Target, acyl carrier protein from Streptomyces syringium: MSGVYDAVFGVLTGTLAVPAAEVGPQRDLDALHLDSLARAELALTLKELLGVPCSDHDVPATATVGGLAALLDARLADRTRAPGGEAP

Starting minibinder, 91 residues: MLTEEEKKRLKKKLKESLIKNKRIIEKYPEDFDPELIEKFNYYYDNMEYYVSAPPESEDFREIMEILRSIRVQYVKIQRERERRRRERERQ

The two are predicted to dock like this:
Amino acid sequence: MSGVYDAVFGVLTGTLAVPAAEVGPQRDLDALHLDSLARAELALTLKELLGVPCSDHDVPATATVGGLAALLDARLADRTRAPGGEAP
Amino acid sequence: MLTEEEKKRLKKKLKESLIKNKRIIEKYPEDFDPELIEKFNYYYDNMEYYVSAPPESEDFREIMEILRSIRVQYVKIQRERERRRRERERQ
């Protein structure tokens, strides 16, 4: 959780320029002022960074930062159980 | 490596974002850097040409950066207005 959460936090505060003070596990993506396009950018950036499935369908306005991190953490854990779990 | 369906959705979202941000800029033109407005209006006025560019293209990336800059400036101004309102309420 913490490693994936740190990755989500880093993309939000870096690529998407969300102020760090606004980011918390319970904050939804709409509350961070991310429109549909910005949320798609978040998803695609995380897909590339983490090497797991992630699309615009995974980042609705009502998703929370913590919920997104938990989703991606579960997908990463599932990938590491399979042969060839090296980083992308 | 976006699927064709993902590209189609991304293009639609880009058009929607351009339209939304045009309304914001028109309502609050003094809140944004004039150079940012000029760059935005160039892409807005030529939307059909540039929105069809591949997501990997420099034009698509430039539009994304412009939209991000508008969001950052807009949110900063909203927070400043909220801060001033709360300060008046304390006095």

The site on the target combines a nonpolar patch (L37, A40, L44), acidic residues (E22, D35, E41, D56) and the stretches T15–P19 and L32–L34. From the binder's first helix, R9 and K13 pair with target D56, and S17 hydrogen-bonds to target D35. Its third helix lays M64, R68, R71, V75 and R79 along the target from E41 to E22. All structures and binding outcomes here are computed, not measured. The starting sequence is the initial running best.

Design 1 makes the replacements L2M, R9E and K13A. Binder L2 rests on target L44, R9 meets target D56 and H57, and K13 lies across target S36, L37 and A40 to reach D56. Prediction for these replacements against the target: unfavorable. M2 keeps its contact, but both salt bridges to target D56 disappear and E9 puts a like charge beside it, a likely source of the loss.

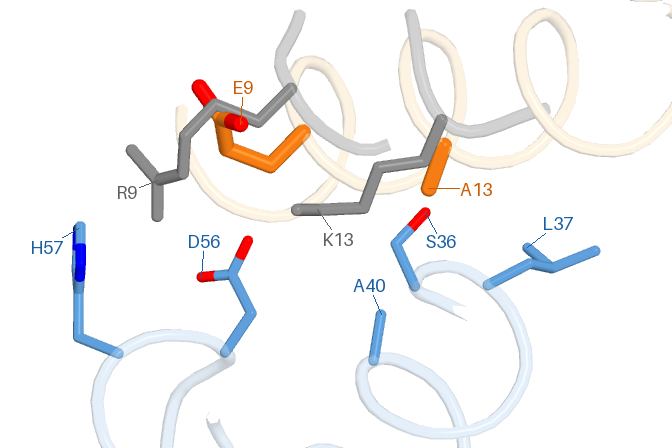
K13A and R9E by target S36, L37, A40, D56 and H57, with old side chains gray, new ones orange and target residues blue. Here and below, any dashes link polar atoms that lie close in one sampled model; only those that persist from model to model count as bonds in the text.

Design 2 makes R9E, V75A and E80R. Binder R9 pairs with target D56, V75 touches target H33, and E80 has no steady partner. This binder is predicted to hold the target about as tightly as the running best, which stays. E9 again faces target D56, A75 retains target H33, and binder E6 gains a salt bridge to target K47. Reversing the charge at position 9 can thus be tolerated, perhaps because binder K13 remains and new contacts compensate.

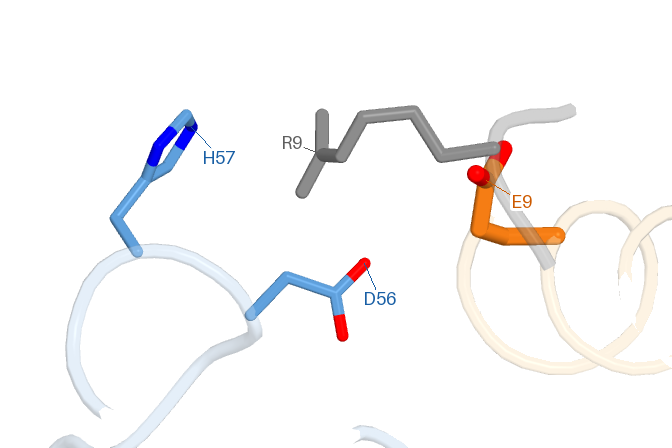
R9E beside target D56 and H57.

Design 3 makes K20W, R68Y and R79Y. Binder K20 grazes target D35, R68 bonds to the target's T15 backbone and E41, and R79 pairs with target E22. Modelled binding, given these replacements, drops sharply. Y68 moves to target V18 and P19, W20 and Y79 find no steady partner, and binder R71 loses target L16 and L34. Tyrosine probably cannot reproduce the polar anchoring of R68, though its share is not isolated.

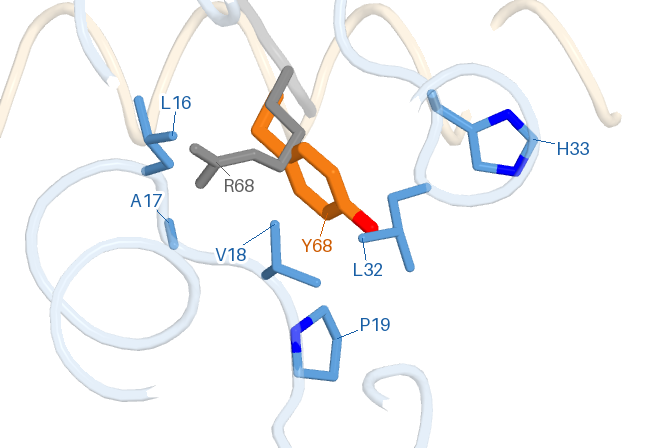
R68Y near target L16, A17, V18 and P19, with the old binder laid onto the new pose.

Design 4 makes E6S, M64R and R68K. Binder E6 skims target S55, M64 lies against target L37 and E41, and R68 spans target T15–A17 and E41. Where these replacements are made, predicted affinity climbs, and this becomes the running best. R64 takes over the salt bridge to target E41, while K68 keeps the hydrogen bond to the target's T15 backbone. A cation plausibly suits that carboxylate better than methionine, leaving each basic residue its own partner.

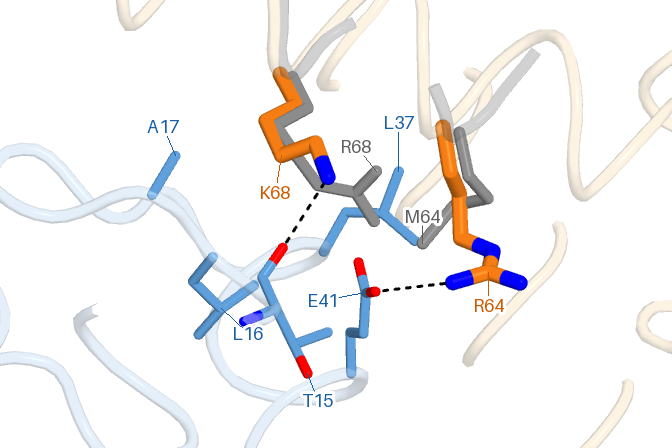
R68K and M64R with target T15, L16, A17, L37 and E41.

Design 5 makes M47I in the binder's second helix, and Q78L and R81L in its third. None of the old residues steadily touches the target. Computed effect on binding: favorable, so this becomes the running best. L78 only brushes target H33, and I47 and L81 stay off the interface. The contacts do not explain the gain.

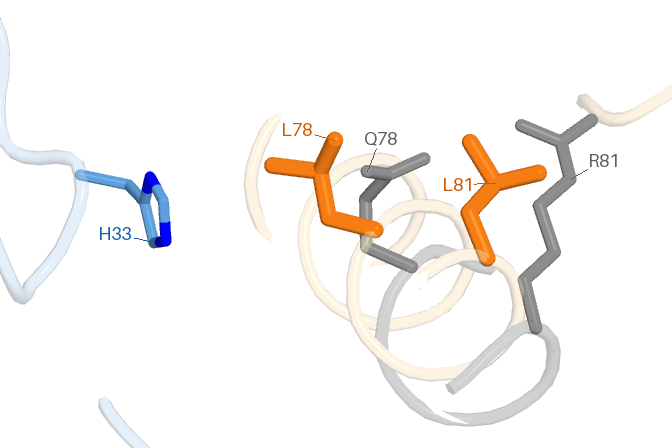
Q78L and R81L, shown with target H33.

Design 6 makes L10F, S17R and L67A. In the running best, L10 touches target L44, S17 bonds to target D35, and L67 grazes target L37. This binder is expected to bind far more loosely. F10 settles on target L37, A40 and E41, and R17 pairs with target D35, but binder K68 leaves target T15–A17 for E41. The bulkier side chains may disturb the fit enough to cost that backbone anchor.

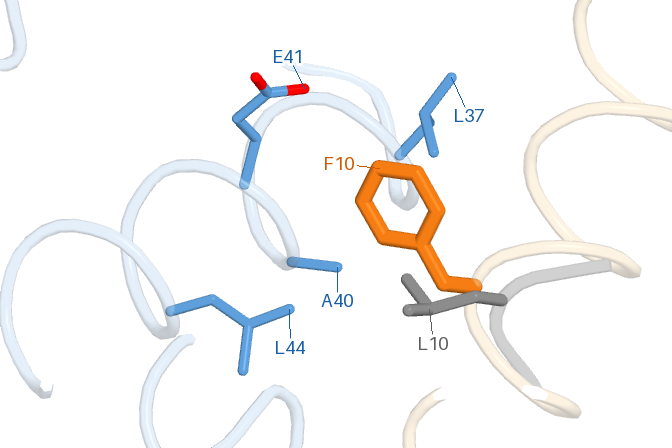
L10F among target L37, A40, E41 and L44.

Design 7 applies L2M, R9E and K13A to the present running best. Binder L2 touches target L44, while R9 and K13 both pair with target D56. Predicted binding, given this set, falls steeply. M2 hardly reaches target L44, A13 retains only target L37, and E9 sits near target D56. As in design 1, stripping that aspartate of both cationic partners is the likely cost.

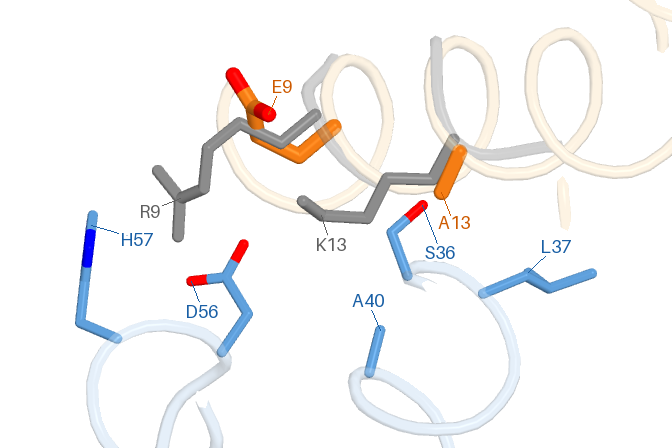
K13A and R9E against target S36, L37, A40, D56 and H57.

Design 8 makes K13V, S17H and V75T. Binder K13 reaches over target L37 to D56, S17 bonds to target D35, and V75 meets target H33. With these in place, computed affinity slips a long way. The binder cannot be placed reliably, so its new contacts are unknown. Valine lacks lysine's reach and charge, and histidine may crowd a spot suited to serine.

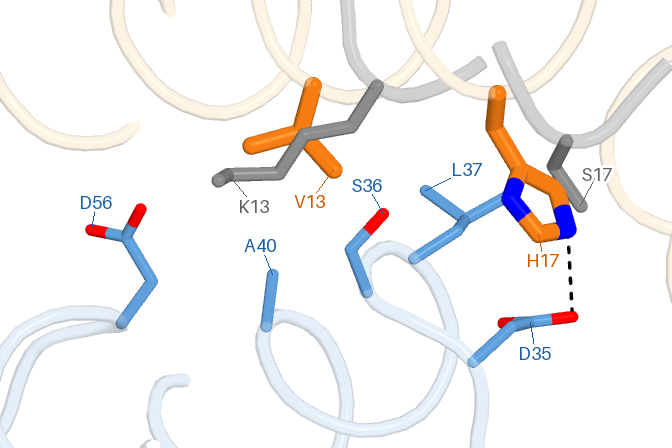
K13V and S17H with target D35, S36, L37, A40 and D56.

Design 9 makes L2V, S17T and R71M. Binder L2 meets target L44, S17 bonds to target D35, and R71 bonds to the target's L16 backbone while lying along H33 and L34. Predicted effect against the target: strongly unfavorable. No dependable binding arrangement emerges. Methionine cannot donate arginine's hydrogen bond, which may matter, though the other replacements could contribute.

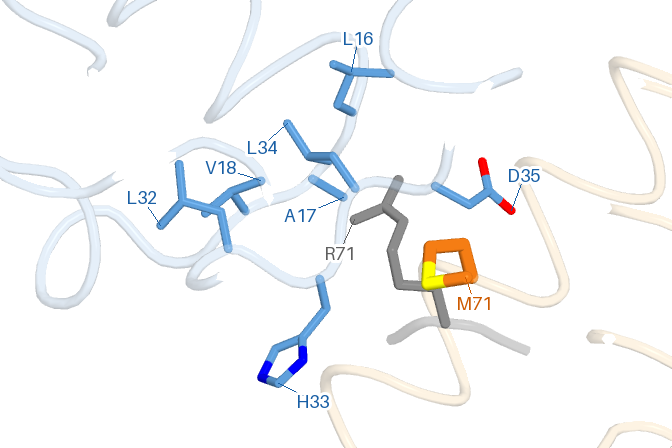
R71M with target L16, H33, L34 and their neighbors.

Design 10 makes E16T, R64N and R71E. Binder E16 skims target S36, R64 pairs with target E41, and R71 holds the target's L16 backbone. This variant is modelled as binding much more loosely, and its position on the target is uncertain. Removing two cations and putting a carboxylate where a backbone carbonyl needs a donor probably suits this acidic surface poorly.

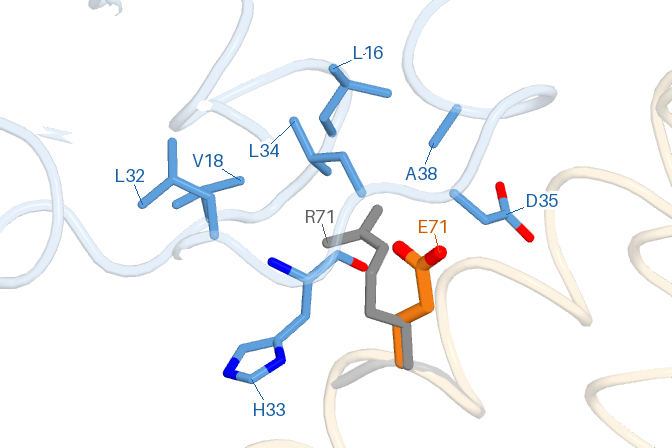
R71E near target L16, H33, L34 and D35, with the variant laid onto the earlier design's pose.

Design 11 makes R9I, R64K and L78T. Binder R9 and R64 pair with target D56 and E41 respectively, and L78 brushes target H33. Expected binding, given these replacements, drops heavily. K64 keeps its salt bridge and T78 hydrogen-bonds to target H33, but I9 cannot pair with target D56, and binder L2 leaves target L44. Since design 2 tolerates losing R9, that missing bridge is at most a partial explanation.

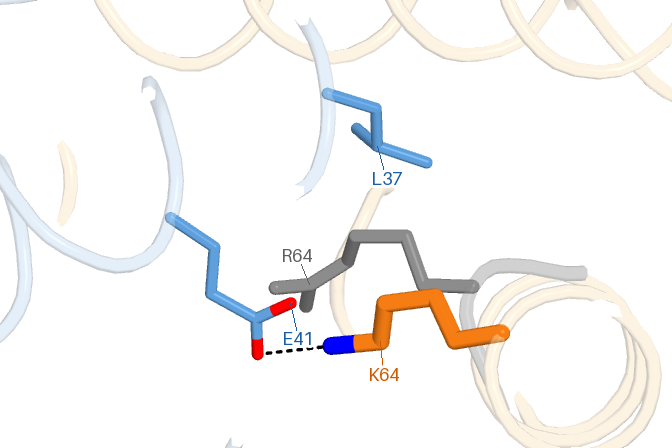
R64K beside target L37 and E41.

Design 12 makes R9E, L14P and F60Y. Binder R9 meets target D56 and H57, while L14 and F60 lightly touch target L37. Where these are made, predicted affinity falls far. Y60 sits more fully against target L37, but E9 faces target D56 and binder L2 loses target L44. Proline lacks a backbone NH and may distort the first helix, adding to the charge repulsion.

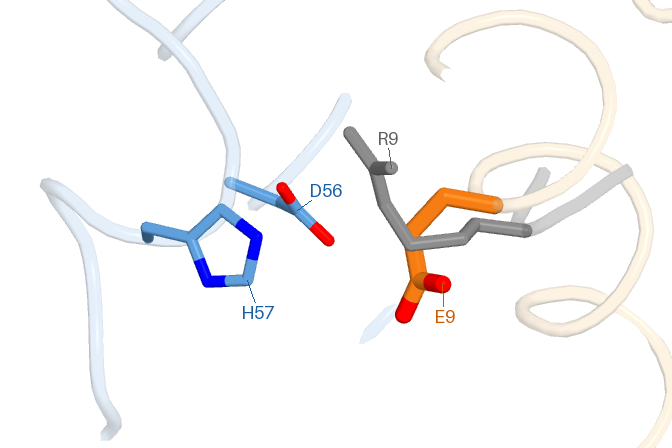
R9E with target D56 and H57.

Design 13 makes F60D, K68L and R79Y. Binder F60 grazes target L37, K68 bonds to the target's T15 backbone, and R79 now only skims target P19 and E22. Computed effect against the target: very unfavorable. Y79 gains contacts with target P19, E22, L32 and H33, but L68 loses the backbone bond, D60 has no steady partner, and binder R71 and V75 leave target H33. As in design 3, losing the cationic donor at 68 may unsettle the third helix.

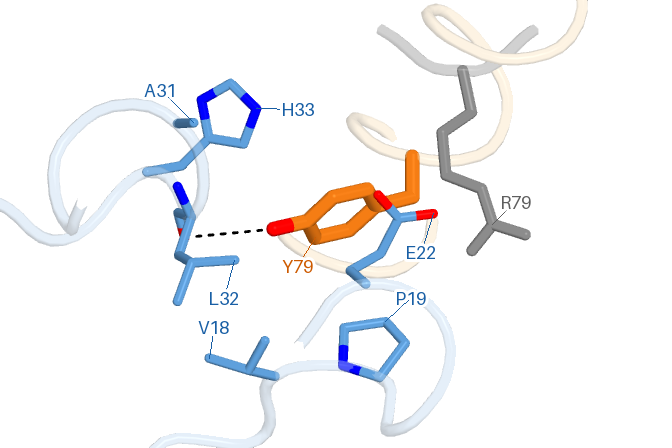
R79Y among target P19, E22, L32 and H33.

Design 14 makes L14T, L78V and R79L. The old residues make only glancing contact: L14 with target L37, L78 with target H33, and R79 with target P19 and E22. This binder is predicted to hold the target far more loosely. V78 loses its light contact, binder K68 leaves target A17, and V75 gains target P19. Such small shifts do not account for so large a loss.

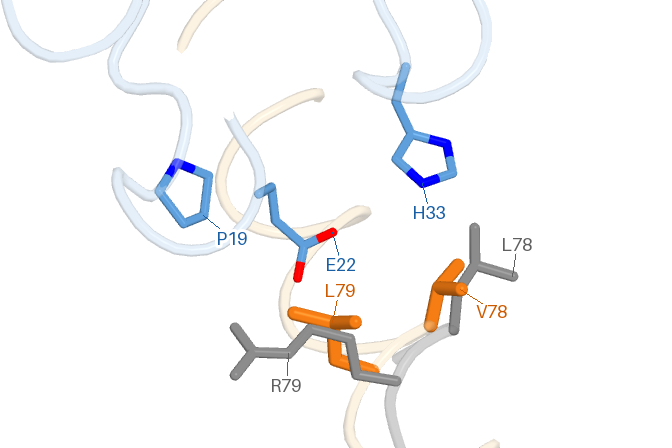
R79L and L78V near target P19, E22 and H33.

Design 15 makes L10I, E16R and K20M. Binder L10 rests on target L44, while E16 and K20 skim target S36 and D35 respectively. Modelled binding, given this set, drops steeply. The binder shifts: R16 pairs with target D30, M20 lies against target H33–D35 and A38, and I10 loses target L44. The new contacts may draw the first helix into a poorer overall fit.

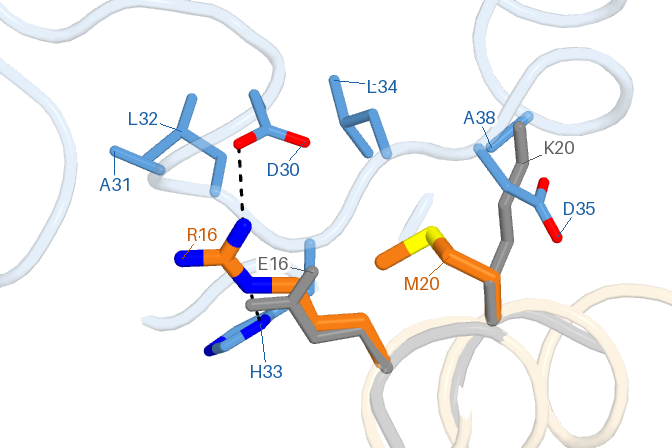
K20M and E16R near target D30, H33, L34, D35 and A38, with the old binder laid onto the new pose.

Design 16 makes E16H, S17A and F60I. Binder S17 bonds to target D35, while E16 and F60 graze target S36 and L37 respectively. With these replacements, predicted affinity slips. A17 still touches target L37 but has no hydroxyl for D35, H16 and I60 lack steady contacts, and binder R64 loses its salt bridge to target E41. The missing polar bonds probably contribute.

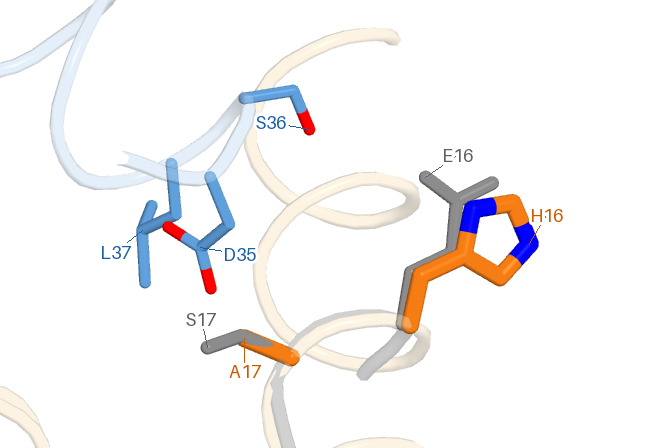
S17A and E16H by target D35, S36 and L37.

The overall best is design 5, which carries E6S, M47I, M64R, R68K, Q78L and R81L. It has a confidently modelled interface and is predicted to bind far better than the start.

Its sequence: MLTEESKKRLKKKLKESLIKNKRIIEKYPEDFDPELIEKFNYYYDNIEYYVSAPPESEDFREIREILKSIRVQYVKILRELERRRRERERQ

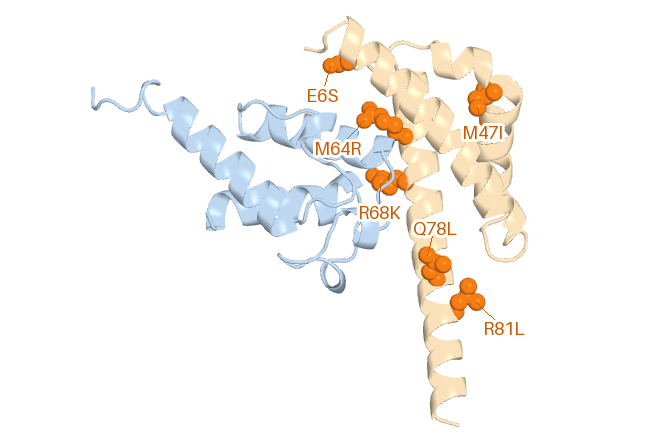
The whole final complex, with the target pale blue, the binder pale orange and side chains that differ from the start as orange spheres.

The predictions favor a binder that meets this target's acids and backbone carbonyls with long, cationic side chains. On the first helix, that means K13 reaching across target L37 to D56, supported by R9, whose loss is tolerated in one combination. On the third, it means R64 for target E41, and K68 and R71 for the target backbone at T15 and L16. A small hydroxyl at binder position 17 suits target D35, leucines at 2 and 10 cover target L44, and a small nonpolar residue at 75 meets target H33. Binder I47, L78 and L81 are favored together, for reasons the contacts leave open.

Because the replacements come in groups, each single-position preference is an inference. The predictions disfavor leaving target D56 without a cation, uncharged or acidic residues at binder 68 and 71, added bulk at 17, and proline within the first helix. They also give no reward for new contacts at the rim that come at the expense of the central ones.